Reading mutations in a minibinder against an SMI1/KNR4 family protein

The target is an SMI1/KNR4 family protein, or possibly one domain of it. Its site combines a helical face bearing aromatic side chains with neighboring strands and loops rich in acidic ones.

Target sequence: MSIKEFLDNYKNSFDKRSKAFIEECISYGMTEKEAKRYAKQKIFPGSIVDKIPTLDTSIYQTVTPQLKDRFLYAGSWKEIGETFLSIDAMIKLANKPKFKKWVKSMRENWEDSAPWIYLDKQLSVISVMSEDEGDYTLAVWNNPVEPEIWRYSGQSEQKFKDLLGWLNWLNGN

Starting binder, 82 residues: MSLFEELVEILRKVLKDEKEIREVAEAAVKMKERSGELSDDEMIEIVEEVVERLKAGEVDNPARYLILLFVRRRRRRRRRRR

Predicted complex (target, then binder):
């Protein structure tokens, strides 16, 4: 199954995900109008990308086929609880003090995490779920064919062989 | 100090209306108790985020934003896989 097919599946499941989110918000007292405002999906036009910024924003990695296809599908993708970052947003996030503090904390306190093992030039931040809770997804440039994808959510670490593996997981598989 | 009293003090950093402060703090306590999934510390973190967004001018309705953040936190817990 291709990157496009996984992203199409994720896109097509949005109505189900948004309905559940809206109903939960309403159950806690939010109006339907406001809940719908928060439950919007925005998928921005894709483009051909040749280079991927790292956490060392002066250094880029050569795009790999799966990442090239992801950016061809969408420049960025904003929705409930997951933002697939644009190239510009990856650079901007890598320079934010809060993110840098998270990287430093991971390096100081979490042995064998990606920030502990790899240099800034070997890491890219590709998706954000929550900056406030340290919920970031990193591409780990440890393989010339495709980078591994390491997802951090609170005290949880999940490793995927490549972007396809991560997208398959996002689709519930 | 109770969770309610801690949340009131946090909200006073940005809100002036004592009725609104108490209503938001009470709503947060009730949501935490109804859920049973979040700790006092997690709820404090959520309310601190509400304060930060109000200070930045990014939101204008603390009660509604509180619900948004609370629902997001619960949904992330459901999406976490071990």
């Amino acid at each position: 199954m291709s990157i496009k097919e996984f992203l199409d599946n994720y896109k097509n499941s949005f109505d189900k995900r948004s309905k559940a989110f809206i109903e939960e918000c309403i159950s806690y007292g939010m109006t339907e109008k406001e809940a719908k405002r928060y439950a919007k999906q925005k998928i921005f036009p894709g483009s051909i990308v040749d280079k991927i910024p790292t956490l060392d924003t002066s250094i880029y990695q050569t795009v790999t086929p799966q990442l090239k296809d992801r950016f061809l599908y969408a420049g960025s993708w904003k929705e409930i609880g997951e933002t697939f970052l644009s190239i510009d947003a990856m650079i901007k996030l890598a320079n934010k003090p809060k993110f840098k503090k998270w990287v430093k904390s991971m390096r100081e306190n979490w042995e064998d995490s990606a920030p502990w093992i790899y240099l800034d030039k070997q890491l890219s931040v590709i998706s954000v779920m929550s900056e406030d809770e340290g919920d970031y997804t990193l591409a780990v440039w440890n393989n010339p064919v495709e980078p591994e994808i390491w997802r951090y959510s609170g005290q949880s670490e999940q490793k995927f062989k490549d972007l396809l593996g991560w997208l398959n997981w996002l689709n519930g598989n | 100090m109770s969770l309610f009293e801690e949340l009131v003090e946090i909200l006073r950093k940005v809100l002036k209306d004592e009725k609104e402060i108490r209503e938001v703090a009470e709503a947060a306590v009730k949501m935490k108790e109804r859920s049973g999934e979040l700790s006092d510390d997690e709820m404090i973190e959520i309310v601190e985020e509400v304060v930060e967004r109000l200070k930045a001018g990014e939101v204008d309705n603390p009660a509604r934003y509180l619900i948004l953040l609370f629902v997001r936190r619960r949904r992330r817990r459901r999406r976490r896989r071990r």

Every structure and effect on binding here comes from a structure prediction model, so each is presumably a fair guess, but none is a measurement. Each mutant is made from the best design so far, the incumbent, and compared with it.

What does V71R do to binder Val71, which sits in helix 4 against target Phe21, Glu24 and Cys25?

Result: The mutation is predicted to diminish binding sharply, and the starting design stays. The mutant cannot be placed reliably on the target, probably because a long, charged side chain does not fit this largely nonpolar spot.

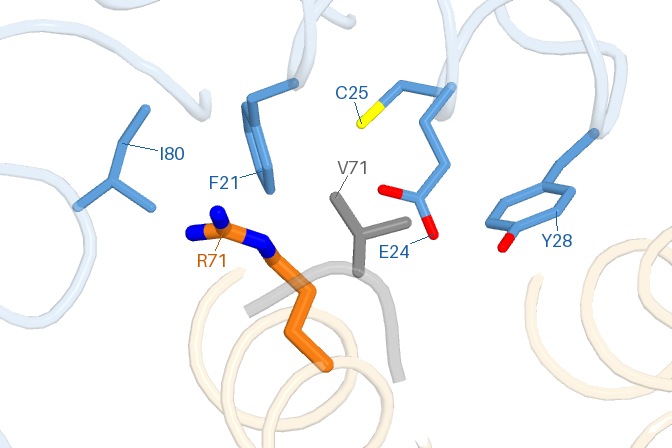
V71R is shown by target Phe21, Glu24 and Cys25, with the old side chain gray, the new one orange and target residues blue. The close-ups each come from a single predicted structure, whose polar contacts are dashed; a bond that most other predictions lack is treated as absent in the text.

Binder Arg75, a turn further on, touches target Phe21 and forms a salt bridge with Glu24. What happens when R75E reverses its charge?

Result: A large boost to binding is predicted, and this mutant becomes the incumbent. Glu75 rests against target Ile80, while binder Arg76 gains a hydrogen bond to the Ile80 backbone and Arg77 takes over its salt bridge with target Glu133. An acid amid so many arginines may ease repulsion within the helix and let it settle differently.

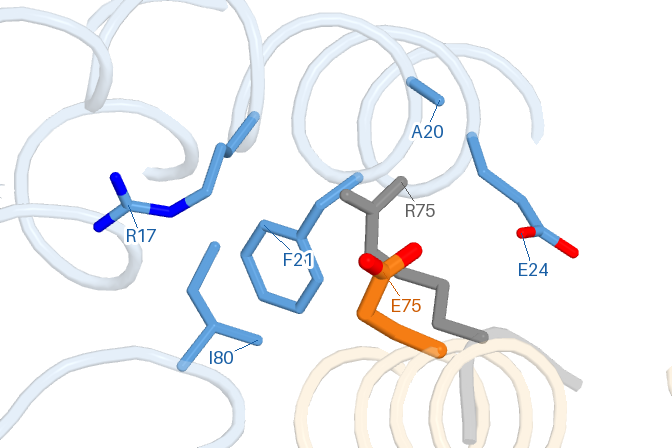
R75E is shown by target Phe21, Glu24 and Ile80.

How does L68Y fare, where binder Leu68 in helix 4 meets target Phe21 and Tyr38?

Result: It is predicted to boost binding, so the incumbent now carries R75E+L68Y. Tyr68 keeps both partners, and its ring plausibly suits these aromatic neighbors better. Binder Tyr65 also comes into contact with target Tyr38.

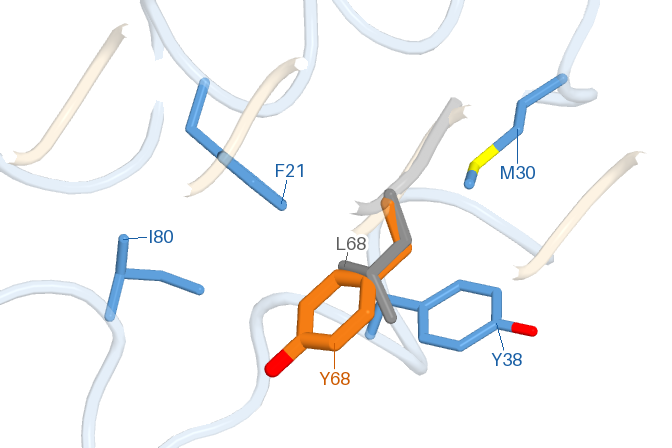
L68Y is shown by target Phe21 and Tyr38.

Near the end of helix 4, binder Arg80 lies against target Met129, Asp135 and Ser153, with salt bridges to Glu133 and Asp135. What follows when R80G removes the side chain?

Result: Predicted binding hardly changes, and the incumbent stays. Gly80 makes a backbone hydrogen bond to target Ser153, which may offset the lost contacts, or the salt bridges may simply be worth little.

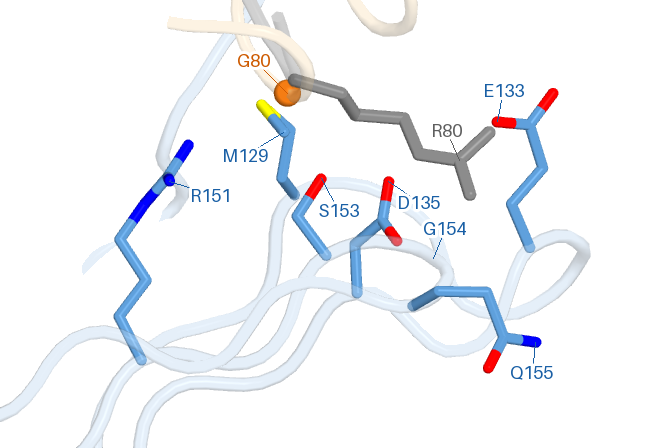
R80G is shown by target Glu133, Asp135 and Ser153.

What if R80K puts a different positive side chain where binder Arg80 pairs with those two target acids?

Result: Binding is predicted to hold level, so Arg80 remains. Lys80 reproduces the packing and both salt bridges, as might be expected of another long, basic residue.

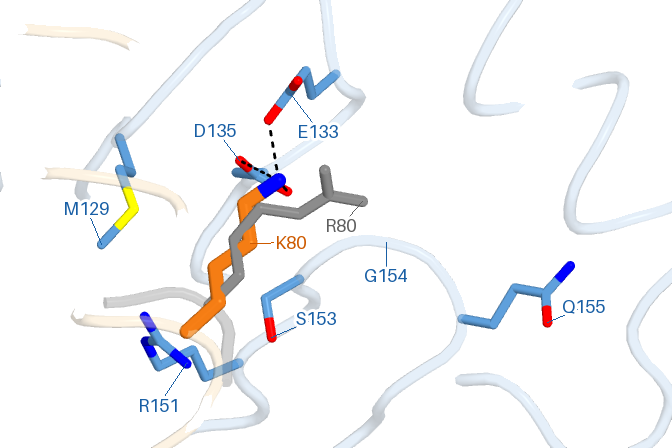
R80K is shown by target Met129, Glu133 and Asp135.

Early in helix 4, binder Arg64 touches target Met30, forms a salt bridge with Glu34 and hydrogen bonds to the Gly29 backbone. What is the effect of R64V?

Result: The prediction is about the same, and the incumbent is kept. Val64 gives up the polar bonds but contacts target Met30, Glu34 and Tyr38, while binder Tyr68 and Arg72 reach target Ile80. The added packing may balance the loss.

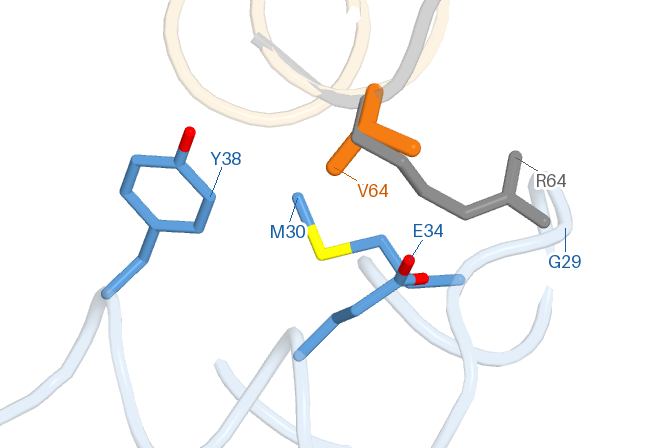
R64V is shown by target Gly29, Met30, Glu34 and Tyr38.

How does an aromatic ring, in R80F, compare with binder Arg80 beside target Met129, Glu133 and Asp135?

Result: It is predicted to diminish binding greatly and is set aside. Phe80 lies against target Met129, Arg151 and Trp169, and binder Arg74 and Glu75 lose their packing against target Glu24 and Ile80. Since glycine is tolerated, the likelier cause is the ring shifting the helix, rather than the missing charge.

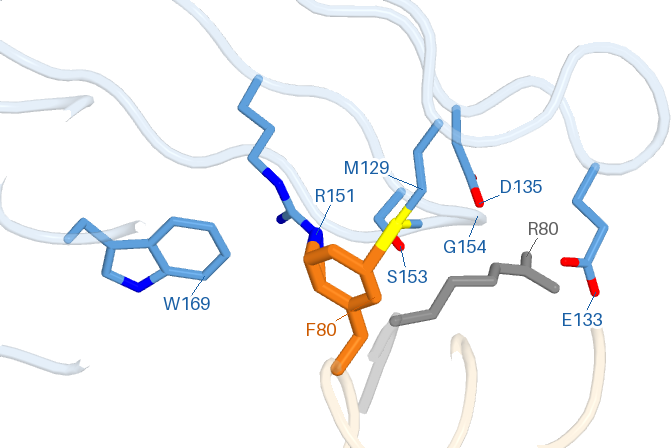
R80F is shown by target Met129, Arg151 and Trp169.

In helix 2, binder Arg34 hydrogen bonds to target Ser27 and leans on Tyr28. What comes of shortening it with R34S?

Result: No real change in binding is predicted, and Arg34 stays. Ser34 hydrogen bonds to target Tyr28 instead, perhaps an even trade.

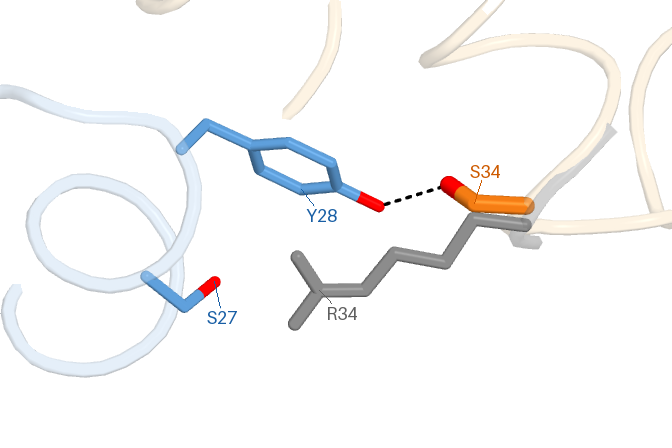
R34S is shown by target Ser27 and Tyr28.

Binder Arg79 in helix 4 forms a salt bridge with target Glu79, touches Gly81 and hydrogen bonds to the backbone of Arg17, close to that residue's positive charge. What does R79A do?

Result: Predicted binding is much diminished, so the incumbent stands. Ala79 only grazes target Met129 and Arg151. The arginine's reach and polar bonds probably help secure this end of the helix.

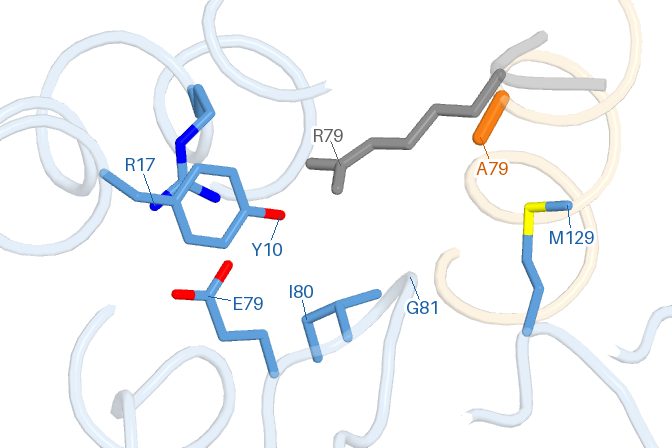
R79A is shown by target Arg17, Glu79 and Gly81.

What happens with R34Q, which offers a neutral amide where binder Arg34 meets target Ser27 and Tyr28?

Result: It leaves predicted binding about where it was and is not adopted. Gln34 just brushes target Tyr28 and loses the bonds to Ser27, suggesting that those bonds contribute little.

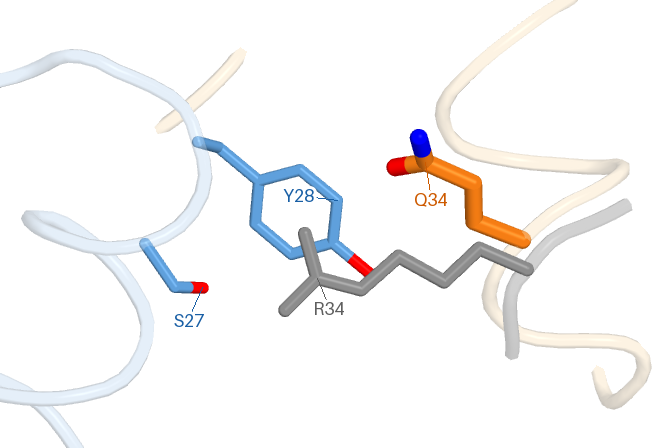
R34Q is shown by target Ser27 and Tyr28.

Binder Glu75 rests on target Ile80. With Tyr68 now present, how does restoring arginine through E75R turn out?

Result: The reversal is predicted to diminish binding strongly, and Glu75 is retained. Arg75 contacts target Ala20 and Phe21 and regains its salt bridge with Glu24, but binder Arg79 loses its bridge to target Glu79. An attractive local pairing seems to come at the expense of the helix's wider fit.

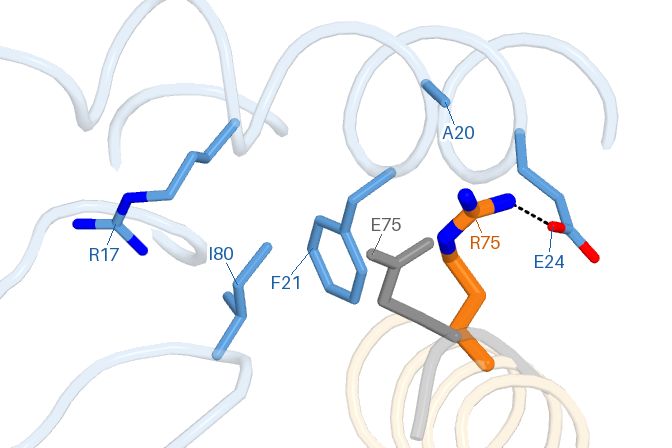
E75R is shown by target Ala20, Phe21, Glu24 and Ile80.

What does R80E do by reversing the charge of binder Arg80, the partner of target Glu133 and Asp135?

Result: Binding is predicted to diminish steeply, leaving the incumbent in place. Glu80 hydrogen bonds to target Ser153 but has neither salt bridge. Unlike glycine, it brings a negative charge to an acidic patch, so repulsion is a likely cause.

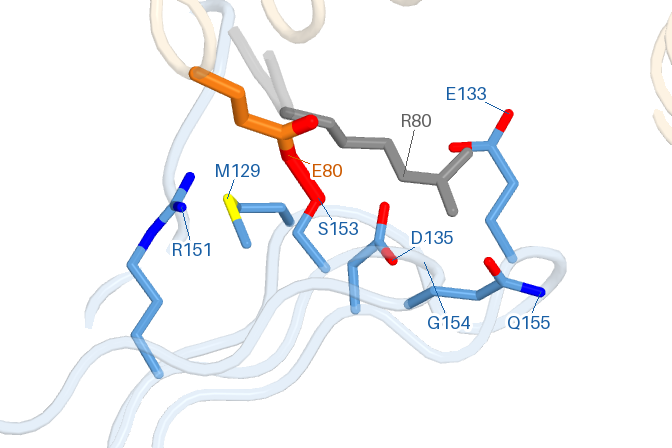
R80E is shown by target Glu133, Asp135 and Ser153.

Where binder Arg64 meets target Gly29, Met30 and Glu34, how does R64Y fare?

Result: Predicted binding is essentially unchanged, and Arg64 is kept. Tyr64 still lies against target Met30 and Glu34. As with valine, packing here appears to serve about as well as the arginine's polar bonds.

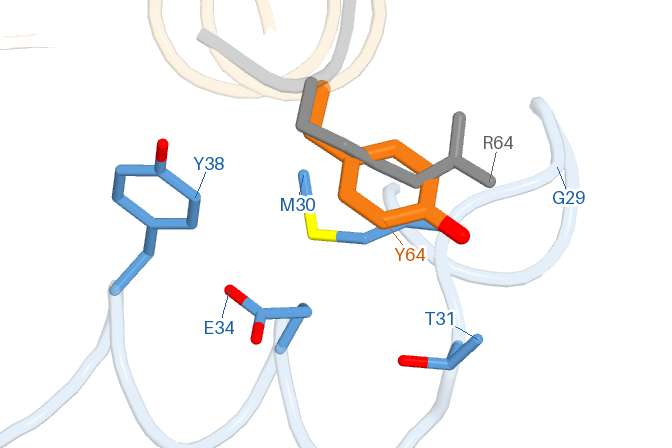
R64Y is shown by target Gly29, Met30 and Glu34.

Binder Glu49 in helix 3 sits near target Asp132, another negative charge. What follows from shortening it with E49D?

Result: The mutation is predicted to be neutral and is not carried forward. Asp49 has no consistent contact with the target, so any repulsion it relieves is probably minor.

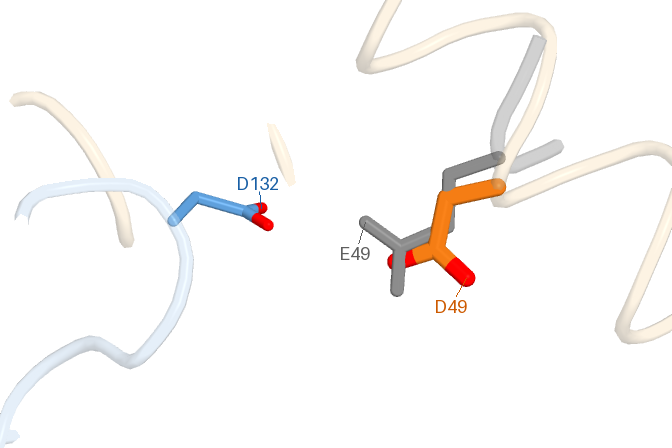
E49D is shown by target Asp132.

Binder Ile67 in helix 4 nestles against target Cys25, Tyr28 and Met30. What is the effect of I67Y?

Result: This mutation is predicted to diminish binding by a wide margin, and Ile67 stays. Tyr67 touches target Tyr28 and Gly29 but loses Cys25 and Met30. The ring is probably too large for the space that isoleucine fills.

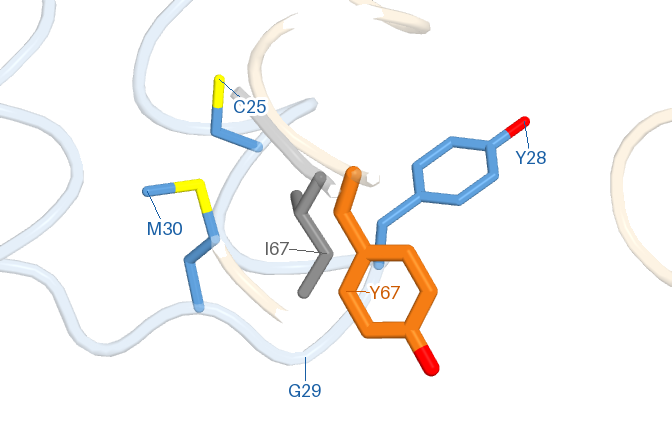
I67Y is shown by target Cys25, Tyr28, Gly29 and Met30.

What happens when F70Y adds a hydroxyl to binder Phe70, which lies in helix 4 against target Tyr28?

Result: Little difference in binding is predicted, so the incumbent holds. Tyr70 keeps the contact with target Tyr28, and the hydroxyl seems neither to help nor to hinder.

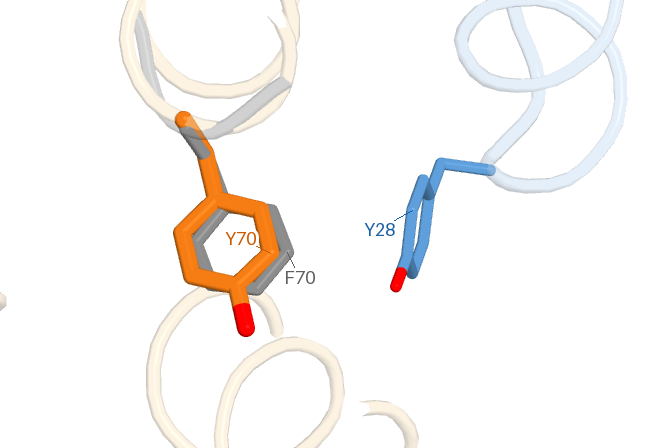
F70Y is shown by target Tyr28.

The best design overall is R75E+L68Y, which is predicted to boost binding greatly over the start and has a confidently modelled interface.

Final sequence: MSLFEELVEILRKVLKDEKEIREVAEAAVKMKERSGELSDDEMIEIVEEVVERLKAGEVDNPARYLIYLFVRRRERRRRRRR

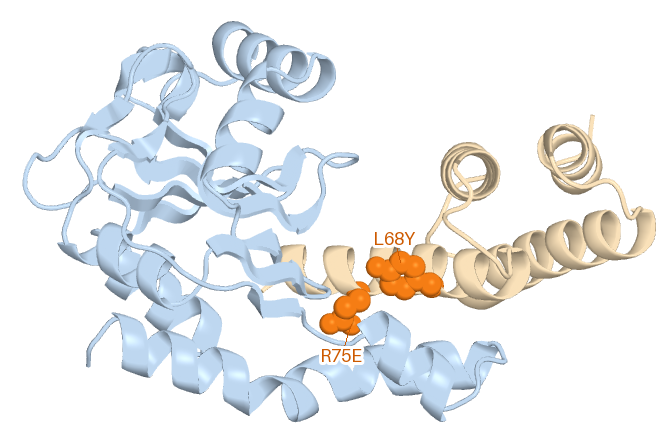
The final complex shows the target in pale blue and the binder in pale orange, with binder Tyr68 and Glu75 as orange spheres.

The predictions favor a binder whose helix 4 carries the interface. Against the target's helical face, they prefer compact nonpolar side chains at binder positions 67 and 71 and tyrosine over leucine at 68, with either phenylalanine or tyrosine at 70. Further along, they favor binder Glu75 beside target Ile80, and binder Arg79 reaching target Glu79 and the Arg17 backbone. Binder position 80 accepts arginine, lysine or glycine, and positions 34, 49 and 64 tolerate the replacements tried. The binder residues to avoid, by these predictions, are tyrosine at 67, arginine at 71 or 75, alanine at 79, and phenylalanine or glutamate at 80.